# An antibody Fv against a YdhG-like protein

The target was a YdhG-like domain-containing protein from Pseudomonas.

Target sequence: MITDARDAAKYVEYYSSIESPQVREAFCMLVGAISATKNYDCSPWTLGGLERSIGIFSASDGSCPFSFVSNHNWLLFYFRLPSFKTEHHSLKALSVEFGEVNEKPDGERTIKLRSVDDVRRLLRIINIF

Starting Fv, numbered sequentially along each chain: VH: EVQLVESGGGLVKPGGSLKLSCAASGFTFSKYLMSWVRQTPEKRLELVAHITAGGSRTYYPDTVKGRFTISRDNAKNTLYLQMSSLKSEDTAMYYCTRDYKHLGVYEYWGQGTTLTVSS VL: DIVMTQSHKFMSTSVGDRVSITCKASQDIKSFVAWYQQRPGQSPKLLIYSASLRYTGVPDRFTGSGSGTDFTFTISSVQAEDLAVYYCQQAFSLPLTFGGGTKLEIK

Predicted starting complex, target first:
Amino acid sequence: MITDARDAAKYVEYYSSIESPQVREAFCMLVGAISATKNYDCSPWTLGGLERSIGIFSASDGSCPFSFVSNHNWLLFYFRLPSFKTEHHSLKALSVEFGEVNEKPDGERTIKLRSVDDVRRLLRIINIF
Amino acid sequence: EVQLVESGGGLVKPGGSLKLSCAASGFTFSKYLMSWVRQTPEKRLELVAHITAGGSRTYYPDTVKGRFTISRDNAKNTLYLQMSSLKSEDTAMYYCTRDYKHLGVYEYWGQGTTLTVSS
Amino acid sequence: DIVMTQSHKFMSTSVGDRVSITCKASQDIKSFVAWYQQRPGQSPKLLIYSASLRYTGVPDRFTGSGSGTDFTFTISSVQAEDLAVYYCQQAFSLPLTFGGGTKLEIK
């Protein structure tokens, strides 16, 4: 759910910064899927200091299990530390689906999303619904 | 620099009411989950309430549910705790806290404001 | 509610000693534990989060370890300014709960 009307301009800004048409479609699908659930609140802002960042906040406890950054040719999707409270974002499962999983020193993980198909695979893995 | 300044504490009789305020500065207040945590005279720390960044969701433990209301005014960078039906066990130092990276841990604490509930 | 138990209310030590403070959770909380320091007359300060990650600016002598139900906070070489009460806190589920605290006394 988008909770701040001032965020609308930032969604447009982040979308417009994407050069790839396939990634623009992925952006819309990801934002749309998250906004359709009652389980998460979505907010575009500089979470963790990164530009063009969108936080995905748990409605139940206010933590931020996921976020993503829009780039010219991919979305950089983060599995943040609170996502590990529930099973199922195992490194093994992510590697099978995406192949290029980056693990950060604090245990957070990132993947690149380049298409709506990438977003569909992601949504199956993270059980966001 | 991040600052959290609590105010509004005092001496109240049982059954009374009091409203605490926390003035926040040095950060984008509207992007942070905020909480009230209290420390009893026995030095126990207890979560009293939390509120999401947009103010849409709140949480209260059973010990205060129905008696306390957390709220925020993001335009004024202020967090509030309205307390009613006060009991002697509500006597504590009340801290305003900012959540760290939405991890459920408290990185900034104010200096606290004291509530004493006594006949 | 998840109960966090610190079995020692008091510990006495000397400058330069290694000290370890323990905390036990009433259920598996994975690594979602934080440790706080509260010096006399001060507000609590975050030292460790996610069981073992040091908060910004926290000296290297402060470390944390453990997962599941058993957690340890260690000061590798105690300094005089480490006189404080140390609290563990679970960040796994609401209500977020604290241990009872362990007061470290310096001889």
């Amino acid at each position: 759910m988008i909770t701040d009307a001032r965020d609308a301009a930032k969604y447009v800004e982040y979308y417009s910064s994407i050069e790839s048409p396939q990634v623009r479609e992925a952006f819309c699908m990801l934002v749309g899927a998250i906004s359709a659930t009652k389980n998460y609140d979505c907010s575009p802002w500089t979470l963790g200091g990164l530009e063009r960042s969108i936080g995905i906040f748990s409605a139940s406890d206010g933590s931020c299990p996921f976020s993503f950054v829009s780039n010219h040719n991919w979305l950089l999707f983060y599995f943040r530390l609170p996502s590990f409270k529930t099973e199922h974002h195992s490194l093994k499962a992510l590697s099978v689906e995406f192949g290029e999983v980056n693990e950060k020193p604090d245990g957070e993980r990132t993947i690149k999303l380049r298409s709506v198909d990438d977003v569909r695979r992601l949504l199956r893995i993270i059980n966001i619904f | 620099e991040v600052q959290l300044v609590e105010s509004g504490g005092g001496l109240v009789k049982p059954g009374g009411s009091l409203k605490l305020s926390c003035a926040a500065s040095g950060f984008t207040f509207s992007k942070y989950l905020m909480s009230w945590v209290r420390q009893t005279p026995e030095k126990r720390l207890e979560l009293v309430a939390h509120i999401t960044a947009g103010g849409s969701r709140t949480y209260y433990p059973d010990t205060v549910k129905g008696r306390f209301t957390i709220s925020r005014d993001n335009a004024k960078n202020t967090l509030y705790l309205q307390m009613s039906s006060l009991k002697s066990e509500d006597t504590a130092m009340y801290y305003c806290t900012r959540d760290y990276k939405h991890l459920g841990v408290y990185e900034y604490w104010g200096q606290g404001t004291t509530l004493t509930v006594s006949s | 509610d998840i109960v966090m138990t610190q079995s020692h209310k008091f510990m006495s030590t000397s400058v330069g000693d290694r000290v370890s403070i323990t905390c036990k959770a009433s259920q598996d909380i994975k690594s979602f534990v934080a440790w706080y320091q509260q010096r006399p007359g001060q507000s609590p300060k975050l030292l460790i989060y996610s069981a073992s990650l040091r908060y910004t600016g926290v000296p290297d002598r402060f470390t944390g370890s453990g997962s599941g139900t058993d957690f340890t906070f260690t000061i590798s070489s105690v300094q005089a300014e480490d006189l404080a009460v140390y609290y563990c806190q679970q960040a796994f589920s609401l209500p977020l709960t604290f241990g009872g605290g362990t007061k470290l006394e310096i001889k």

However plausible, the structures and binding effects described here were computed, not measured.

## The VL loops and the tip of CDR-H3

Under VL K30D+F92Y, predicted binding was far worse than for the starting design. VL Lys30 and Phe92 had both rested against target Lys85, with the backbone of VL Phe92 also hydrogen bonding to it. The swaps reversed a charge and added a hydroxyl, but the variant could not be placed reliably on the target, so no contacts explained the loss.

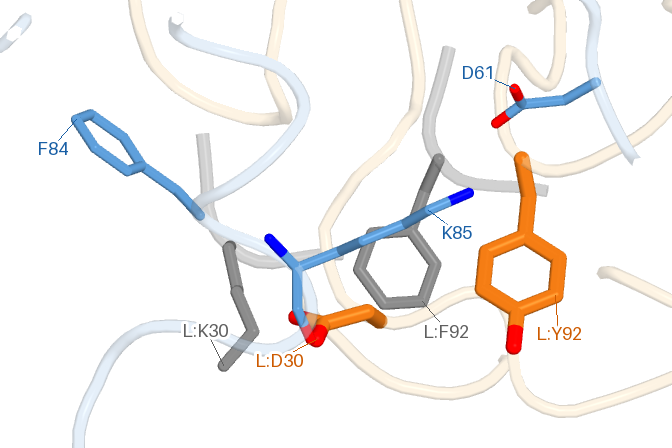
VL K30D+F92Y near target Asp61, Phe84 and Lys85, with old side chains in gray, new ones in orange and target residues in blue. Each close-up shows one of several predicted models, with close polar atoms joined by dashes; only those that persist from model to model count as bonds in the text.

For VH R57Q+L103Y, binding was expected to fall steeply, and the starting design remained the incumbent. VH Arg57 in CDR-H2 had formed a salt bridge with target Asp41, while VH Leu103 in CDR-H3 had touched target Leu81 and Pro82 on a helix. Losing the charge or adding a bulky ring could have hurt, but again no dependable bound structure emerged.

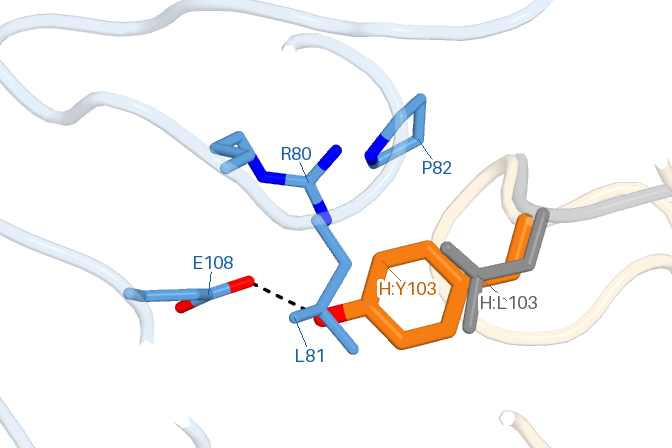
VH L103Y beside target Arg80, Leu81, Pro82 and Glu108.

As I read the prediction, VH L103I + VL A91W was a gain for binding, and it became the incumbent. VH Ile103 kept target Pro82 but released Leu81. In CDR-L3, VL Trp91 retained alanine's backbone hydrogen bond to target Lys85 and added packing against Leu81 and Lys85.

The neighbours adjusted: VL Tyr49 reached target Leu81, VL Phe32 left target Leu81 and Pro82, and VL Lys30 traded its packing on target Lys85 for a hydrogen bond to that residue's backbone. The broad indole may have covered the helix better, though neither swap was tested alone here.

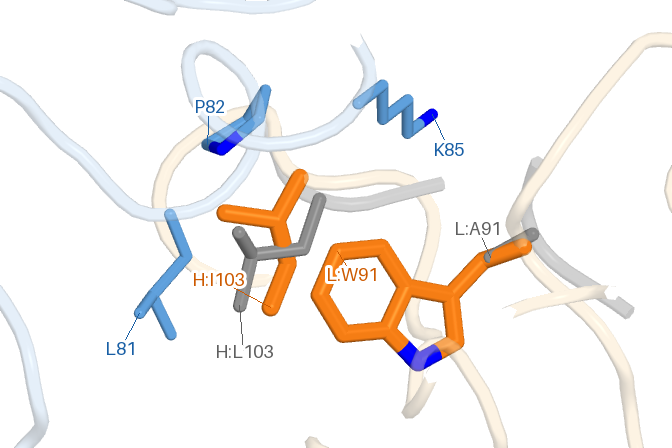
VH L103I + VL A91W around target Leu81, Pro82 and Lys85.

The computed effect of VH G54V+H102F was improved target engagement, and both swaps were carried forward. Like the histidine before it, VH Phe102 lay against target Phe57, Ser63 and Cys64 and bonded to Cys64 backbone to backbone. It gave up histidine's hydrogen bond to the target Gly62 backbone. Elsewhere, VH Arg57 lost a hydrogen bond to target Ala59, and VL Trp91 its packing on target Lys85.

VH position 54 made no lasting contact as glycine or valine. A preference for a nonpolar ring at VH 102 was therefore a reasonable inference, although an indirect effect of the valine remained possible.

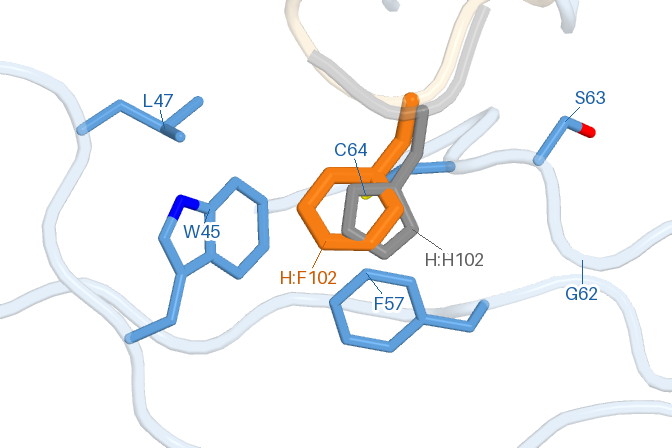
VH H102F among target Trp45, Phe57, Gly62, Ser63 and Cys64.

## CDR-L3, CDR-H2 and their neighbours

Predicted binding strength for VL W91Y seemed far lower than for the incumbent. Tyrosine preserved the backbone hydrogen bond to target Lys85 but no longer touched Leu81. New contacts from VH Lys101 to target Arg80 and from VH Phe102 to target Trp45 did not compensate. In this setting, the smaller ring with its polar hydroxyl apparently suited the helix poorly.

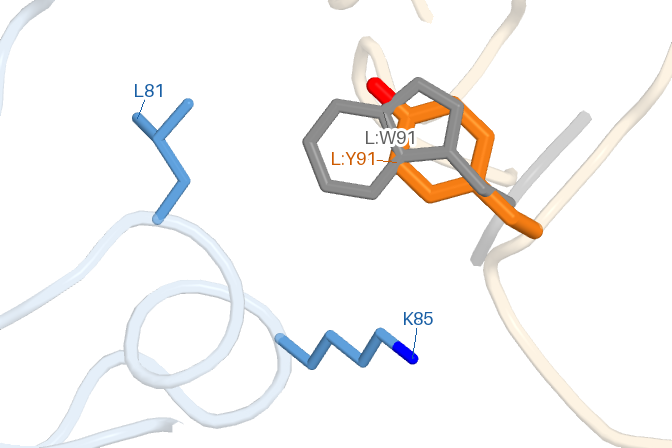
VL W91Y beside target Leu81 and Lys85.

The modelled verdict on VH R57H + VL F92W was an impaired binder. VH His57 still touched target Ala59 and hydrogen bonded to its backbone, but the salt bridge to Asp41 was gone. VL Trp92 made the same contacts with target Lys85 as phenylalanine had. Since histidine is shorter than arginine and mostly neutral, the missing charge pair was the likelier cause, though the design did not isolate it.

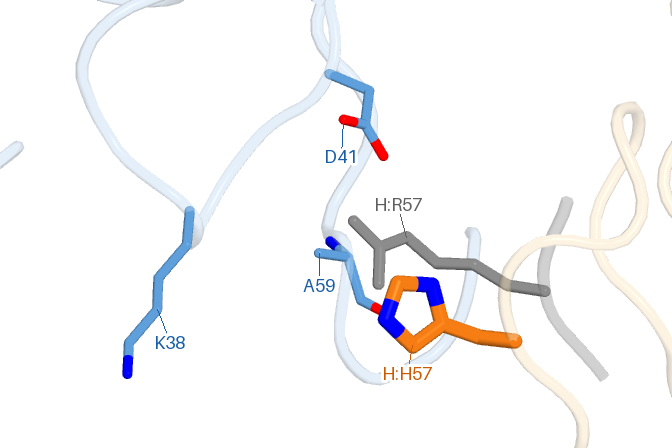
VH R57H near target Lys38, Asp41 and Ala59.

Under VH R57V + VL Y49L, computed binding was much worse. VH Val57 touched target Asp61 in place of Asp41 and Ala59, and the framework residue VL Leu49 lost tyrosine's contact with target Leu81. VH Thr52 replaced VH Leu33 against target Gly62, and some packing was gained elsewhere. Either the broken salt bridge or the reduced cover of the helix could have caused the drop.

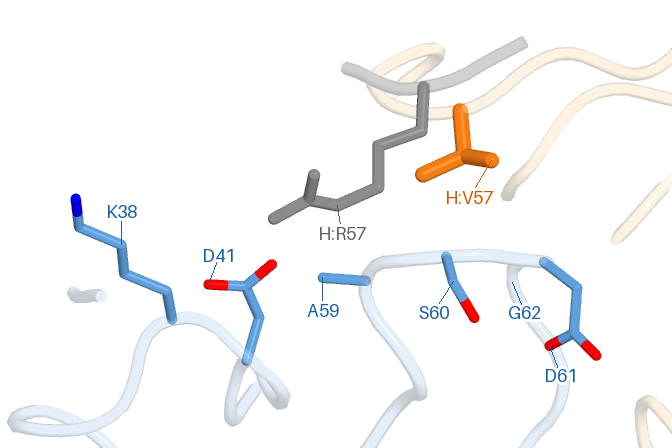
VH R57V near target Asp41 and the loop from Ala59 to Gly62.

## CDR-H3 between the target's loop and helix

For VH F102L+I103T, the model expected binding to fall sharply. Yet VH Leu102 kept the ring's partners, target Phe57, Ser63 and Cys64, and VH Thr103 still met target Pro82. The contacts did not explain the result. Both swaps reduced nonpolar surface, so the same partners may simply have been covered less well.

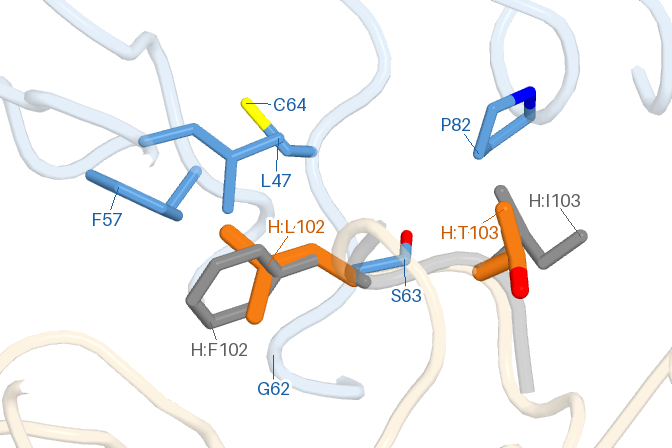
VH F102L+I103T with target Phe57, Ser63, Cys64 and Pro82.

I counted VH G104L as a predicted gain for binding, and this single swap gave the next incumbent. Glycine had made no stable contact, whereas leucine reached target Asp61 and Ser63. VH Tyr59 also settled against target Ala59 and Ser60 and hydrogen bonded to the Ala59 backbone, while VL Trp91 lost touch with target Leu81. Leucine probably filled vacant space beside the loop, since even polar residues offer carbon atoms to pack against.

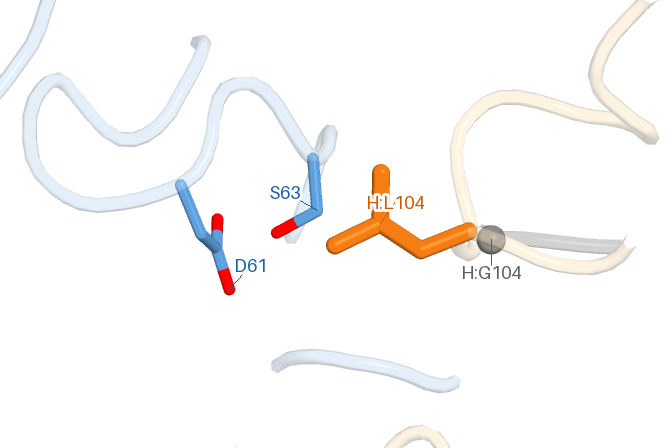
VH G104L beside target Asp61 and Ser63.

## Around target Lys85, Leu47 and the Asp61 loop

The reversion VL W91A left predicted target engagement comparable to the incumbent's, so tryptophan stayed. Alanine lost the packing on target Lys85 but kept the backbone hydrogen bond, and VL Phe32 returned to target Leu81 and Pro82. That neighbour may have compensated, which it had not done with tyrosine at VL 91. In this background the indole appeared dispensable.

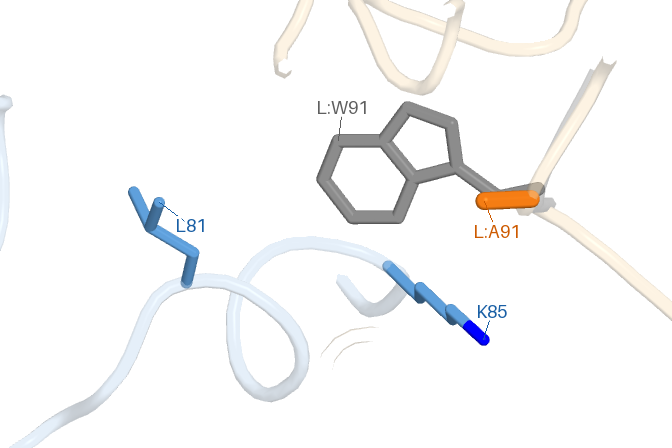
VL W91A beside target Leu81 and Lys85.

Modelled binding strength for VH Y32D seemed about level with the incumbent, and the swap was not kept. VH Tyr32 in CDR-H1 had leaned on target Leu47, while aspartate found no steady partner. Meanwhile VH Val54 picked up target Asp41, Ser43 and Phe57. Either the lost contact mattered little or the new ones offset it.

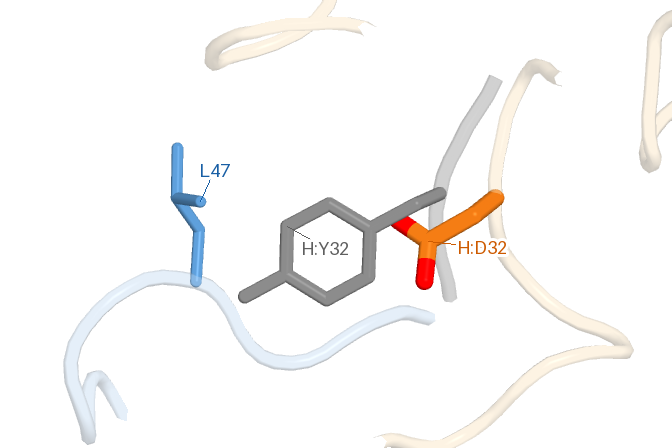
VH Y32D next to target Leu47.

For VH L104W, the predicted verdict was a severely impaired binder. Tryptophan touched target Asp61 and Ser63 just as leucine had, but VH Arg57 lost its salt bridge to target Asp41, and VH Tyr59 its packing on target Ala59 and Gly62. A new hydrogen bond from VH Lys31 to the target Pro44 backbone did not rescue the design. The indole was probably too large, displacing CDR-H2 from the target.

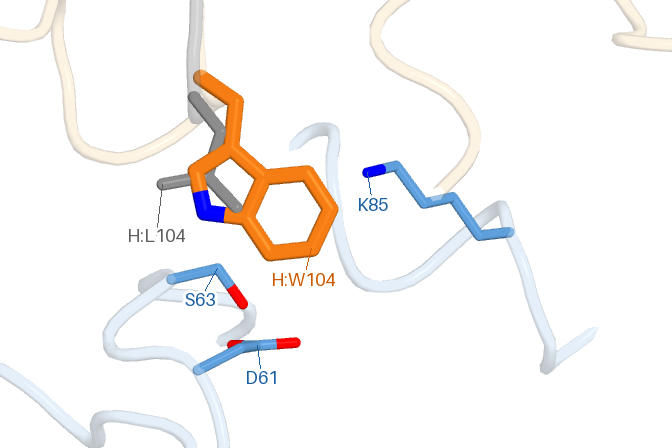
VH L104W with target Asp61, Ser63 and Lys85.

Under VH Y59F, predicted binding was essentially unaffected, and tyrosine was retained. Phenylalanine lost the hydrogen bonds to the backbone of target Ala59 and Gly62 but still lay along the loop from Ala59 to Gly62. The hydroxyl thus seemed to add little, perhaps because its bonds only replaced bonds to water.

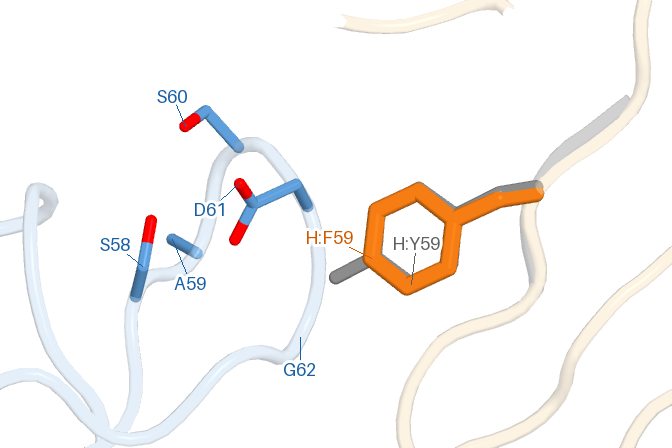
VH Y59F along target Ser58 through Gly62.

For VH Y32F + VL K30R, binding was expected to hold roughly steady, and the incumbent stood. VH Phe32 lost tyrosine's contact with target Leu47. VL Arg30 rested on target Lys85, where lysine had only grazed target Phe84, Lys85 and Glu87. These conservative swaps were either both mild or offset each other.

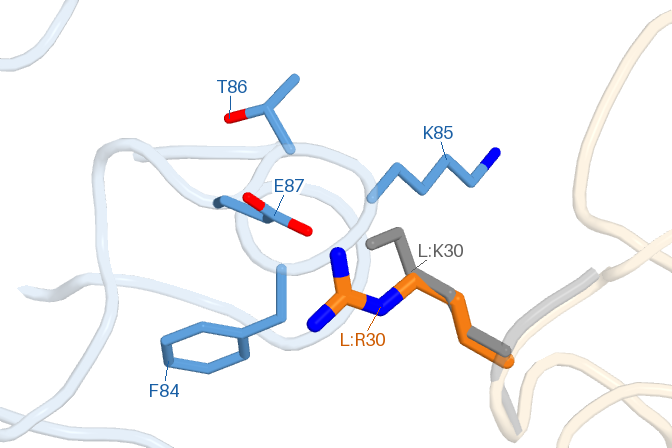
VL K30R near target Phe84, Lys85, Thr86 and Glu87.

## The interface as a whole

The best design carried VH G54V+H102F+L103I+G104L and VL A91W, and was predicted to bind far better than the start.

Final sequence: VH: EVQLVESGGGLVKPGGSLKLSCAASGFTFSKYLMSWVRQTPEKRLELVAHITAVGSRTYYPDTVKGRFTISRDNAKNTLYLQMSSLKSEDTAMYYCTRDYKFILVYEYWGQGTTLTVSS VL: DIVMTQSHKFMSTSVGDRVSITCKASQDIKSFVAWYQQRPGQSPKLLIYSASLRYTGVPDRFTGSGSGTDFTFTISSVQAEDLAVYYCQQWFSLPLTFGGGTKLEIK

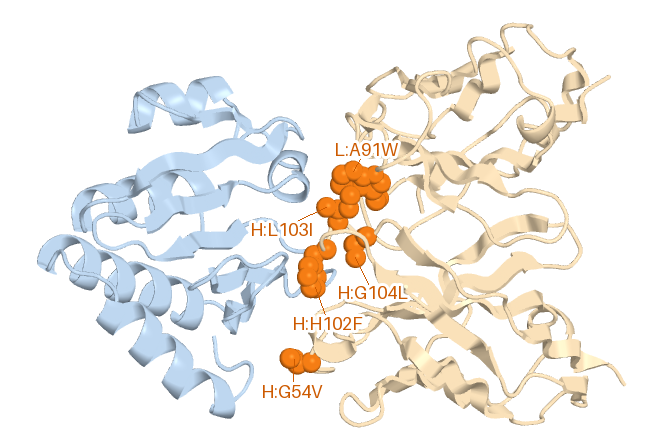
The final complex, with the target in pale blue, the binder in pale orange and the side chains changed from the start as orange spheres.

The predictions favored a hydrophobic CDR-H3 of well-matched size: phenylalanine at VH 102 against target Phe57 and Cys64, isoleucine at VH 103 against target Pro82, and leucine at VH 104 against target Asp61 and Ser63. Only the leucine's benefit was isolated. Around this core they favored VH Arg57 paired with target Asp41, a ring at VH 59 along the target loop, VL Tyr49 on target Leu81, and the backbone of VL 91 and 92 bonded to target Lys85. VH 32 was tolerant, and VL 91 accepted tryptophan or alanine in the final background.

The predictions argued most directly against tryptophan at VH 104 and tyrosine at VL 91. With less certainty, because the swaps came in pairs, they also discouraged removing the charge at VH 57, shrinking VH 102 or VL 49, putting threonine or tyrosine at VH 103, enlarging VL Phe92, or making VL 30 acidic.